# Mutations in an antibody Fv against an MPN domain-containing protein

The target is an MPN domain-containing protein from unclassified Chloroflexota, possibly a single domain of it.

Target sequence: MGKLIIPIDIATKVLGYVKEKFPEESCGLLAGFDNKVTIEIPITNQLHSPIKYFMDPMELFKALEKIETLKLDLLGIFHSHPKGPPRPSETDIKEFLYPEVATIICYPESNNWKMKAFLIEHDCYTEMELVIG

Starting Fv, numbered sequentially along each chain: VH: QVQLVQSGAEVRKPGASTKVSCKASGYTFTYYFMHWVRQAPGQGLEWMGIIIGGDDKATYAQKLQGRVTMTRDTSTSTVYMELSSLRSEDTAVYYCARLGLVFQSGAPDNYYWGQGTLVTVSS VL: QSVLTQPSSVSGTPGQRVTISCSGSSSNRGISSVNWYQQLPGTAPKLLIYGNKKGASGVPDRFSGSKSGTSASLAISGLQSEDEADYYCAALYLRLLRWVFGGGTKLTVL

This is the structural model for those sequences.
């Protein structure tokens, strides 16, 4: 996967969602086709924690079923880092098992929220090009 | 410590049904999915389906669709797999297995298997 | 339909290094990294490797995994007679919540 394309309206919805959940980490899925996201699916963080997330299992199952019904691909998994840093944690890198699914980190910067995309494989990560527009 | 303990071996006639149980302990039962996998004598592992911990919602392997039903009982932390209209080729060891399909930060997800339940279908 | 392809058998002598391959389809979004399982006769499968190359708890360092492209490999160094078993690669498909297994490889220790 060379780059990820997120339409501005979807990016705005995701960032609005993660801002609304502050100071808790929030999470969800991004699905689409040909590396272009067409739908965002927020999922409740069962832990309600500012430093960890655990997707609600029922909501995750329903989200994956929806993606299959719509004949889309899971392109990314987003979660927020309310206090930064804007990169995957050591544990995220170590435990992530889906190397072709992007990890999107949403983080605050000044008075705005931003996002970065990463691929995680081989106990490391690389930042991938994220195109919003 | 995670444990998955399955019901005992069964012998069934063709056309009957079997219902295998898998009792879970050592973790929050409703937070994890449970898979069922079977293995016919001398054959490889065959995935049968998955049930989620929050409801009796399940996904089944296509070739078993219509014959398999997976349910759960949260009060006893037990998952059930029922296979109907049994045939001789359904003779197999049936395993429950807990996998970490759940996305989360900071927790390695270990994989656990039940001990297996031999179901023999013979006339 | 996704298939993980393994050789049906592999053999080695004690002390040798053997490898078992696992080949998949190209491009499969929503498929996990590869796990490896060891199955001794009459027992449930035991996780050896997850995440393509990470050893499971209590698994000796002589078991290692790697992946390049759509091909994964399990290596067993310092082969011992107790390593005689069936070995399966596996991956999880999020698309249908389907767990996919390779056909299995019988390892014989000569």

All structures and binding effects here are inferred by computation rather than observed.

## Variant 1

The heavy chain takes arginine in place of Tyr31, phenylalanine in place of Ile52 and arginine in place of Gly106, and the light chain glutamine in place of Gly51. Tyr31 rests on target Gln46 and Phe54 and Ile52 on target Met58, while the glycines only graze the target.

The variant is predicted to bind worse than the starting design, which remains the baseline, or best design so far. Heavy Phe52 adds target Pro57, but heavy Arg31 makes only glancing contacts and heavy Arg106 sits near target Lys52. Repulsion there may contribute, and the backbone hydrogen bond from neighboring heavy Ser105 to target Tyr53 disappears.

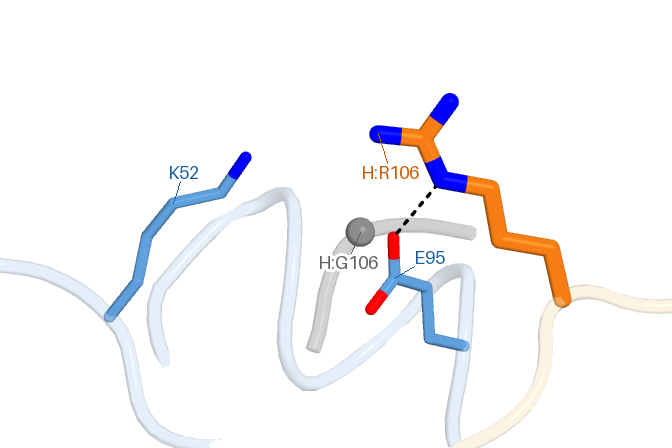
Arginine (orange) in place of heavy Gly106 (gray, from the old binder overlaid on the new pose), with target Lys52 and Glu95 (blue). The close-ups each come from a single predicted structure, whose polar contacts are dashed; a bond that most other predictions lack is treated as absent in the text.

## Variant 2

Glycine is introduced in place of heavy Phe103, and arginine in place of both light Lys54 and light Leu97. Phe103, in CDR-H3, lies against target Met55, Leu60, Ile77 and Tyr98. Lys54 pairs with target Asp123, and Leu97 touches target Phe61 and Leu64.

Versus the baseline, this is predicted to be the stronger binder, and all three mutations are carried forward. Heavy Gly103 forms a backbone hydrogen bond with target Met55, and light Arg54 keeps the salt bridge. Light Arg97 retains the nonpolar contacts while pairing with target Glu68. Its long stem and charged tip plausibly suit a helix bearing both hydrophobic and acidic residues, though no mutation can be credited individually.

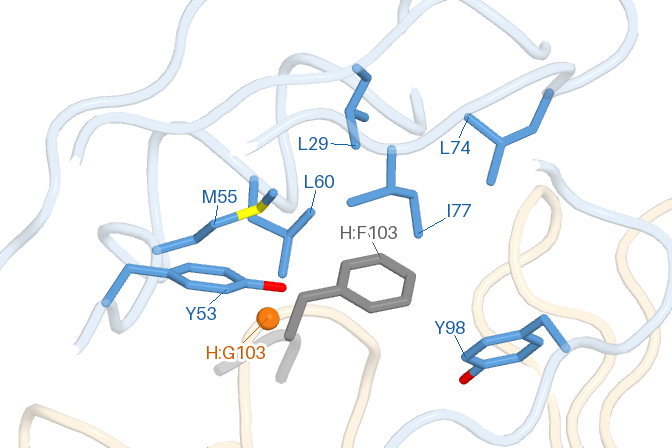
Glycine in place of heavy Phe103, with target residues including Met55, Leu60, Ile77 and Tyr98.

## Variant 3

The only mutation is aspartate in place of heavy Tyr31, the CDR-H1 residue against target Gln46 and Phe54.

Once it is made, the predicted interaction is about as strong as before, and the baseline stands. Heavy Asp31 still touches target Phe54, suggesting that the aromatic ring is dispensable.

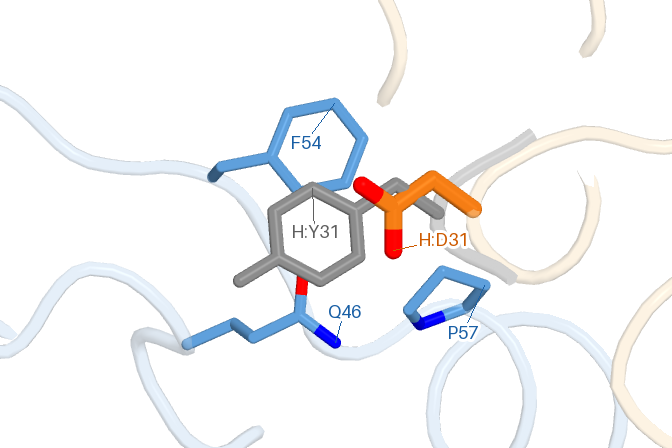
Aspartate in place of heavy Tyr31, with target Gln46, Phe54 and Pro57.

## Variant 4

This variant has tryptophan in place of heavy Tyr111, alanine in place of light Ser32 and leucine in place of light Lys53. Tyr111 brushes target Leu97, Ser32 contacts target Tyr98, and Lys53 lies against target His122 while pairing with target Asp123.

It is predicted to be a much worse binder and is set aside. Heavy Trp111 finds no stable contact, light Ala32 keeps target Tyr98, and light Leu53 cannot form the salt bridge. Light Ser33 also loses a backbone hydrogen bond with target Leu97. These changes do not clearly explain so large a drop.

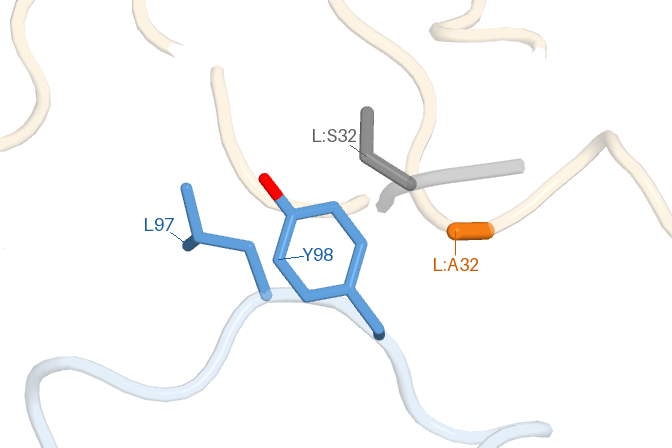
Alanine in place of light Ser32, with target Leu97 and Tyr98.

## Variant 5

The heavy chain receives leucine in place of Tyr32, phenylalanine in place of Asp55 and isoleucine in place of Thr59, which touch target Phe54, Met58 and, marginally, Phe61, respectively. Isoleucine also goes in place of light Leu94, which nestles against target Leu64, Leu74 and Tyr98.

Against the baseline, the variant is modelled as far weaker and is not kept. Heavy Phe55 and Ile59 meet target Met58 and Phe61, but heavy Leu32 loses contact and light Ile94 gives up target Leu64. Heavy residues 31 and 33 also lose their hold on target Phe54 and Phe61, so a disturbed CDR-H1 may be responsible.

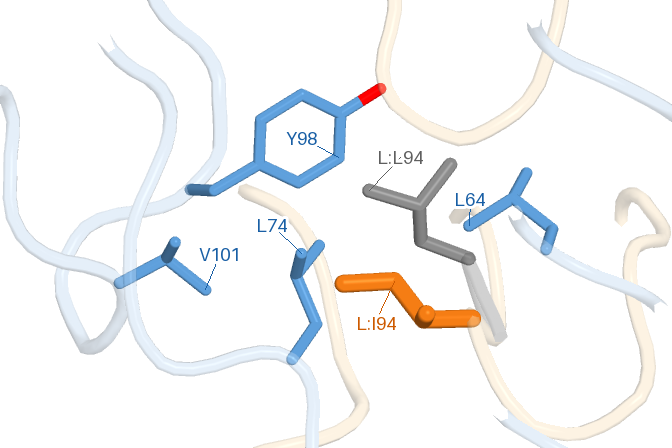
Isoleucine in place of light Leu94, with target Leu64, Leu74, Tyr98 and Val101.

## Variant 6

All mutations are in the heavy chain: arginine in place of Tyr32, threonine in place of Ile50 and aspartate in place of Ile52. Tyr32 contacts target Phe54, Ile50 target Phe61, and Ile52 target Pro57, Met58 and Phe61.

With these made, the predicted interaction is severely undermined, and the baseline is retained. No reliable bound arrangement emerges, so new contacts cannot be described. Polar and charged groups are presumably poor partners for this hydrophobic patch.

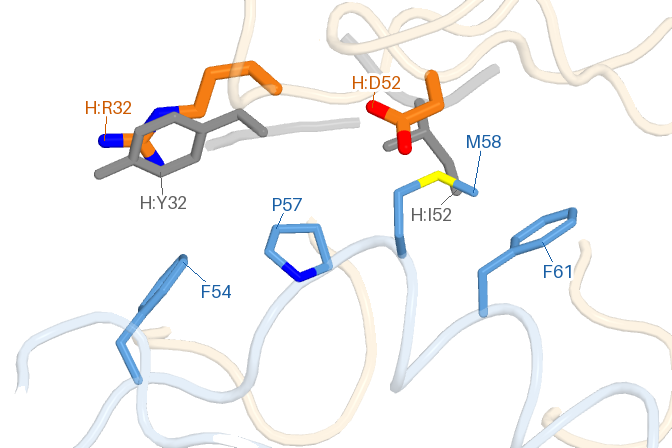
Aspartate in place of heavy Ile52 and arginine in place of heavy Tyr32, with target Phe54, Pro57, Met58 and Phe61.

## Variant 7

The light chain takes aspartate in place of Ser32, arginine in place of Tyr50, glutamine in place of Gly51 and valine in place of Leu94. Ser32 touches target Tyr98, framework Tyr50 has no stable contact, Gly51 skims target Leu97, and Leu94 meets target Leu64, Leu74 and Tyr98.

The prediction is a worse binder, which is discarded. Light Gln51 hydrogen-bonds to the backbone of target Phe96, and light Arg50 just reaches target Lys94. However, light Asp32 approaches target Glu100, and the shorter light Val94 loses target Leu74. Repulsion and looser packing may outweigh the gains.

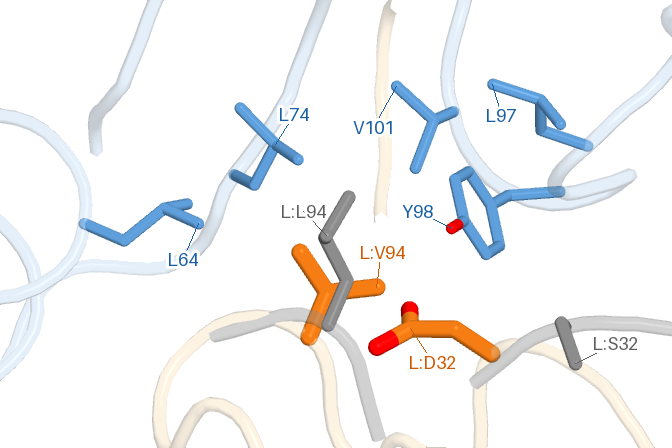
Valine in place of light Leu94 and aspartate in place of light Ser32, with target Leu64, Leu74, Leu97, Tyr98 and Val101.

## Variant 8

Glutamate in place of light Lys53 reverses the charge of a CDR-L2 residue that contacts target His122 and pairs with target Asp123.

Versus the baseline, this is predicted to be a comparable binder, and it is not adopted. Light Glu53 hydrogen-bonds to target His122. The salt bridge thus appears replaceable, making its loss alone an unlikely explanation for variant 4.

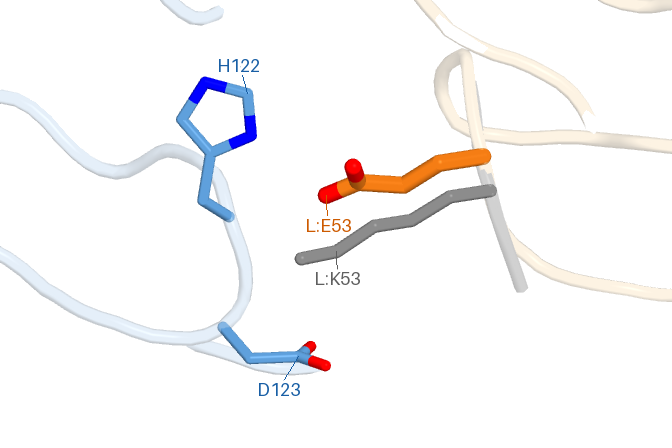
Glutamate in place of light Lys53, with target His122 and Asp123.

## Variant 9

The mutations are tyrosine in place of heavy Lys57, asparagine in place of light Leu94 and tyrosine in place of light Leu96. Lys57 crosses target Met58 and Phe61 to pair with target Glu65. Leu94 contacts target Leu64, Leu74 and Tyr98, and Leu96 touches target Glu68.

Once they are made, the computed interaction is roughly preserved, and the baseline stays. Heavy Tyr57 keeps the packing and hydrogen-bonds to target Glu65, light Asn94 bonds to the backbone of target Leu74, and light Tyr96 remains on target Glu68. The new hydrogen bonds may offset the lost contacts.

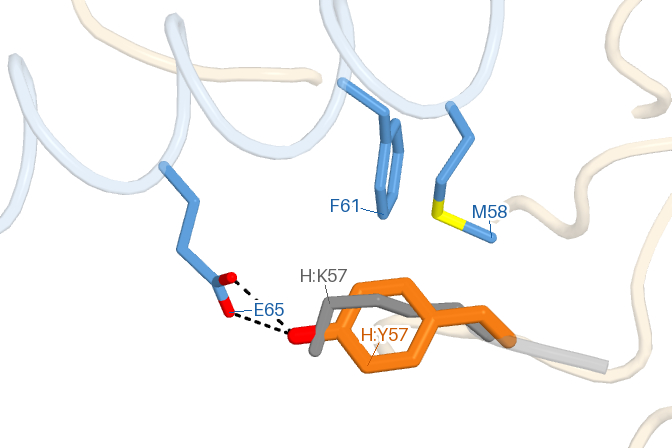
Tyrosine in place of heavy Lys57, with target Met58, Phe61 and Glu65.

## Variant 10

Glutamate goes in place of heavy Tyr32, phenylalanine in place of heavy Leu101 and aspartate in place of light Asn28. Tyr32 rests on target Phe54, Leu101 on target Leu60 and Leu64, and Asn28 grazes target Glu100.

This is predicted to be a far worse binder and is dropped. Heavy Phe101 adds target Phe61, which heavy Phe33 loses, and neither new acid holds a contact. All three replacements of heavy Tyr32 accompany large predicted losses, hinting that it supports CDR-H1, although it is never mutated alone.

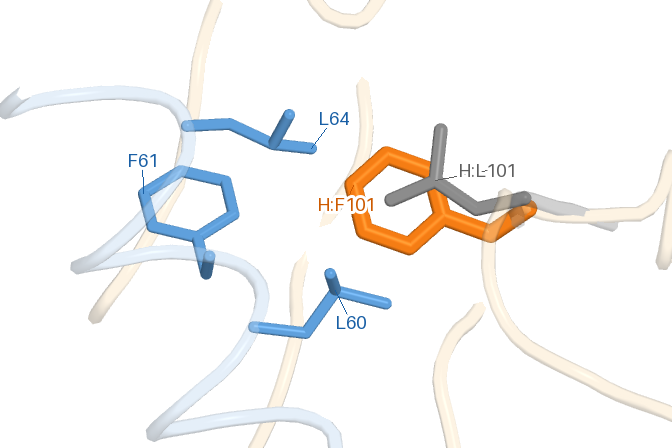
Phenylalanine in place of heavy Leu101, with target Leu60, Phe61 and Leu64.

## Variant 11

Aspartate in place of heavy Tyr31 returns, joined in the light chain by arginine in place of Ile31, asparagine in place of Gly51 and aspartate in place of Leu96. Tyr31 contacts target Gln46 and Phe54, Ile31 skims target Leu97 to Pro99, Gly51 brushes target Leu97, and Leu96 touches target Glu68.

Versus the baseline, the variant is predicted to bind more strongly, and all four mutations are carried forward. Heavy Asp31 hydrogen-bonds to target Gln46, light Asn51 settles against target Leu97, and light Arg31 comes within glancing reach of target Glu100. These may outweigh placing light Asp96 near the like-charged target Glu68. Because heavy Asp31 alone was neutral, the gain probably involves the light chain.

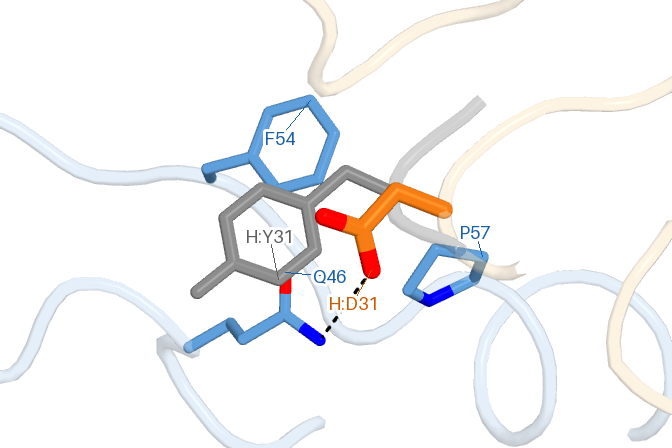
Aspartate in place of heavy Tyr31, with target Gln46, Phe54 and Pro57.

## Variant 12

Alanine in place of heavy Gly106 accompanies three light-chain mutations: lysine in place of Ser26, valine in place of Gly30 and lysine in place of Arg31. Gly106 and Ser26 hydrogen-bond to target Glu95 and Glu100, respectively, while Gly30 and Arg31 skim the target loop around Tyr98.

With these made, the predicted interaction is weakened, so the baseline holds. Heavy Ala106 keeps a bond to target Glu95 and light Lys31 meets target Glu100, but light Lys26 and Val30 make no stable contact. Light Ser32 and Ser33 lose interactions with target Tyr98 and Leu97, perhaps because replacing a flexible glycine reshapes CDR-L1.

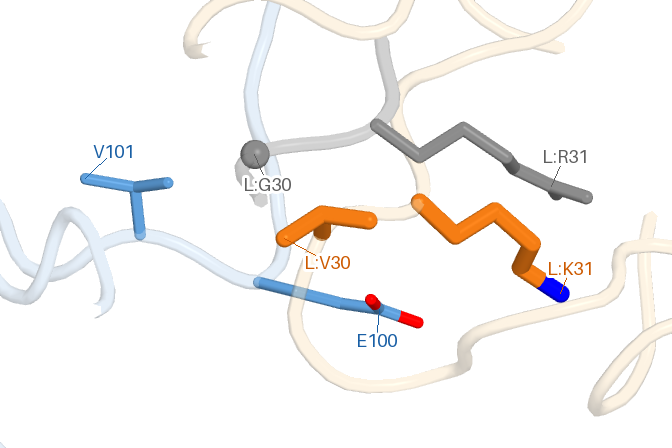
Lysine in place of light Arg31 and valine in place of light Gly30, with target Glu100 and Val101.

## Variant 13

Lysine is tried in place of heavy Asp31, which hydrogen-bonds to target Gln46.

It is predicted to give a worse binder and is not kept. Heavy Lys31 touches target Gln46 and Phe54 but lacks the hydrogen bond. Since tyrosine does as well as aspartate without that bond, and arginine also appears in a weaker variant, positive charge may be the drawback.

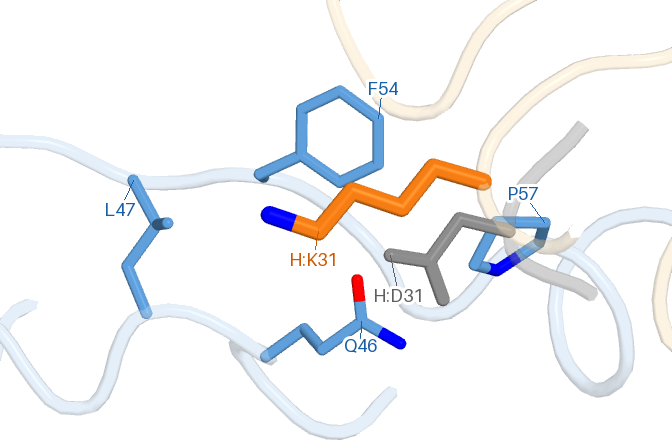
Lysine in place of heavy Asp31, with target Gln46, Leu47, Phe54 and Pro57.

## Variant 14

Tryptophan goes in place of both heavy Gly103 and light Arg31, phenylalanine in place of light Leu94 and tyrosine in place of light Arg97. Gly103 now has no stable contact, and Arg31 skims target Leu97 to Glu100. Leu94 meets target Leu64, Leu74 and Tyr98, while Arg97 spans target Phe61, Leu64 and Glu65 and pairs with target Glu68.

Against the baseline, this is modelled as much the weaker binder and is rejected. Heavy Trp103 lodges among target Met55, Leu60, Leu74, Ile77 and Tyr98. However, light Phe94 keeps only target Tyr98, light Trp31 merely grazes it, and light Tyr97 keeps only target Leu64. The bulky rings may displace CDR-L3, adding to the cost of the lost salt bridge.

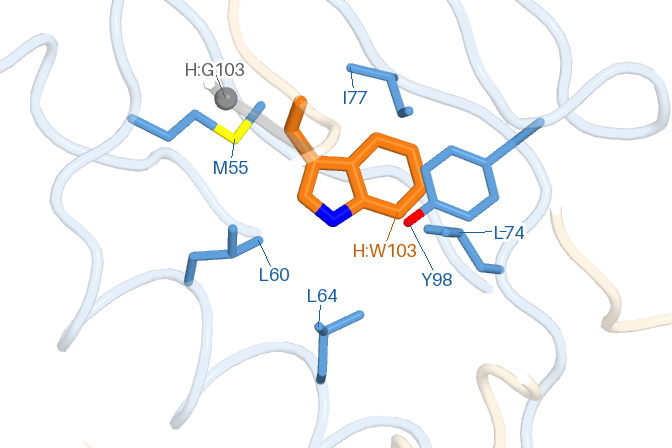
Tryptophan in place of heavy Gly103, with target Met55, Leu60, Leu64, Leu74, Ile77 and Tyr98.

## Variant 15

Aspartate is introduced in place of light Arg54, which touches target His122 and pairs with target Asp123.

Once it is made, the predicted interaction is undermined, and arginine stays. Light Asp54 has no stable contact. Lysine and arginine both form the salt bridge, so this position appears to need a long, positive side chain.

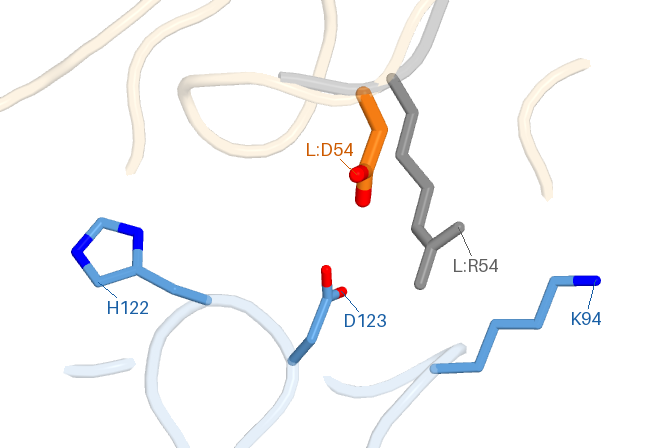
Aspartate in place of light Arg54, with target Lys94, His122 and Asp123.

## Variant 16

The mutation is aspartate in place of light Asn52, a CDR-L2 residue in slight contact with target Glu121.

The variant is predicted to be a better binder and becomes the baseline. Light Asp52 lies against target His122 and hydrogen-bonds to it, apparently outweighing repulsion from target Glu121. Light Lys67, which pairs with that glutamate, may soften the penalty.

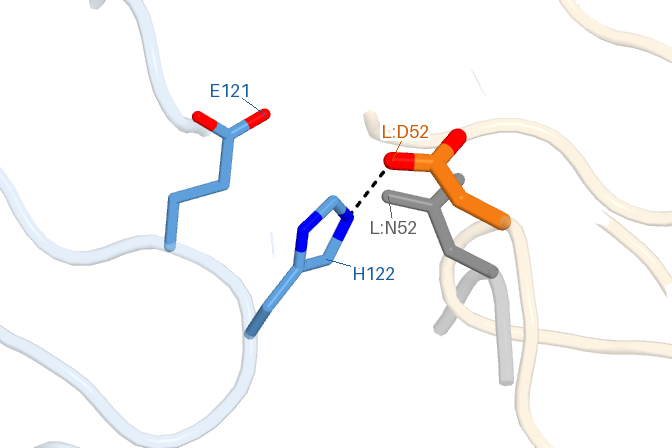
Aspartate in place of light Asn52, with target Glu121 and His122.

## The resulting design

Variant 16 is the best overall, with a confidently modelled interface and far better predicted binding than the start. It carries heavy Asp31 and Gly103 and light Arg31, Asn51, Asp52, Arg54, Asp96 and Arg97.

Final Fv: VH: QVQLVQSGAEVRKPGASTKVSCKASGYTFTDYFMHWVRQAPGQGLEWMGIIIGGDDKATYAQKLQGRVTMTRDTSTSTVYMELSSLRSEDTAVYYCARLGLVGQSGAPDNYYWGQGTLVTVSS VL: QSVLTQPSSVSGTPGQRVTISCSGSSSNRGRSSVNWYQQLPGTAPKLLIYNDKRGASGVPDRFSGSKSGTSASLAISGLQSEDEADYYCAALYLRDRRWVFGGGTKLTVL

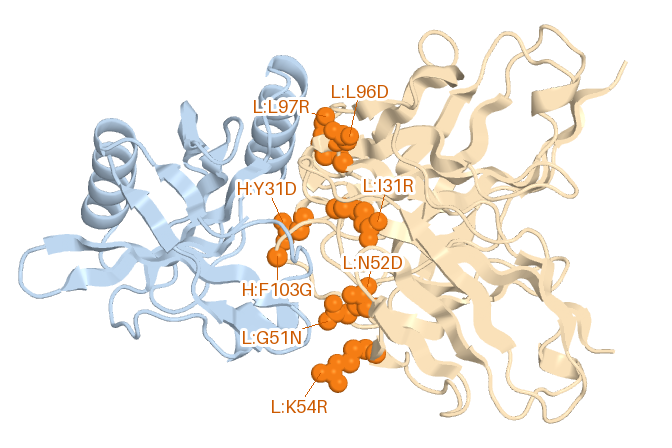
The whole final complex, with the target pale blue, the binder pale orange and side chains that differ from the start as orange spheres.

## What the target wants from a binder

The predictions favor nonpolar cover for target Pro57, Met58 and Phe61, supplied by heavy Phe33, Ile50 and Ile52. Heavy Val102 and light Leu94 likewise serve the patch formed by target Leu64, Leu74, Ile77 and Tyr98, while light Asn28 and Ser33 make backbone hydrogen bonds to target Leu74 and Leu97. Where hydrophobic surface meets target Glu65 and Glu68, long side chains with polar tips fit: lysine or tyrosine at heavy 57 and arginine at light 97.

Single mutations give the clearest guidance. They favor aspartate at light 52 for target His122, a positive residue at light 54 for target Asp123, and aspartate or tyrosine over lysine at heavy 31. Light 53 accepts either charge.

On the less certain evidence of combined mutations, the predictions favor keeping heavy Tyr32, heavy Gly103, light Gly30 and light Ser32. They argue against charge at heavy 52, arginine at heavy 106 near target Lys52, and crowding the interface with large aromatic rings.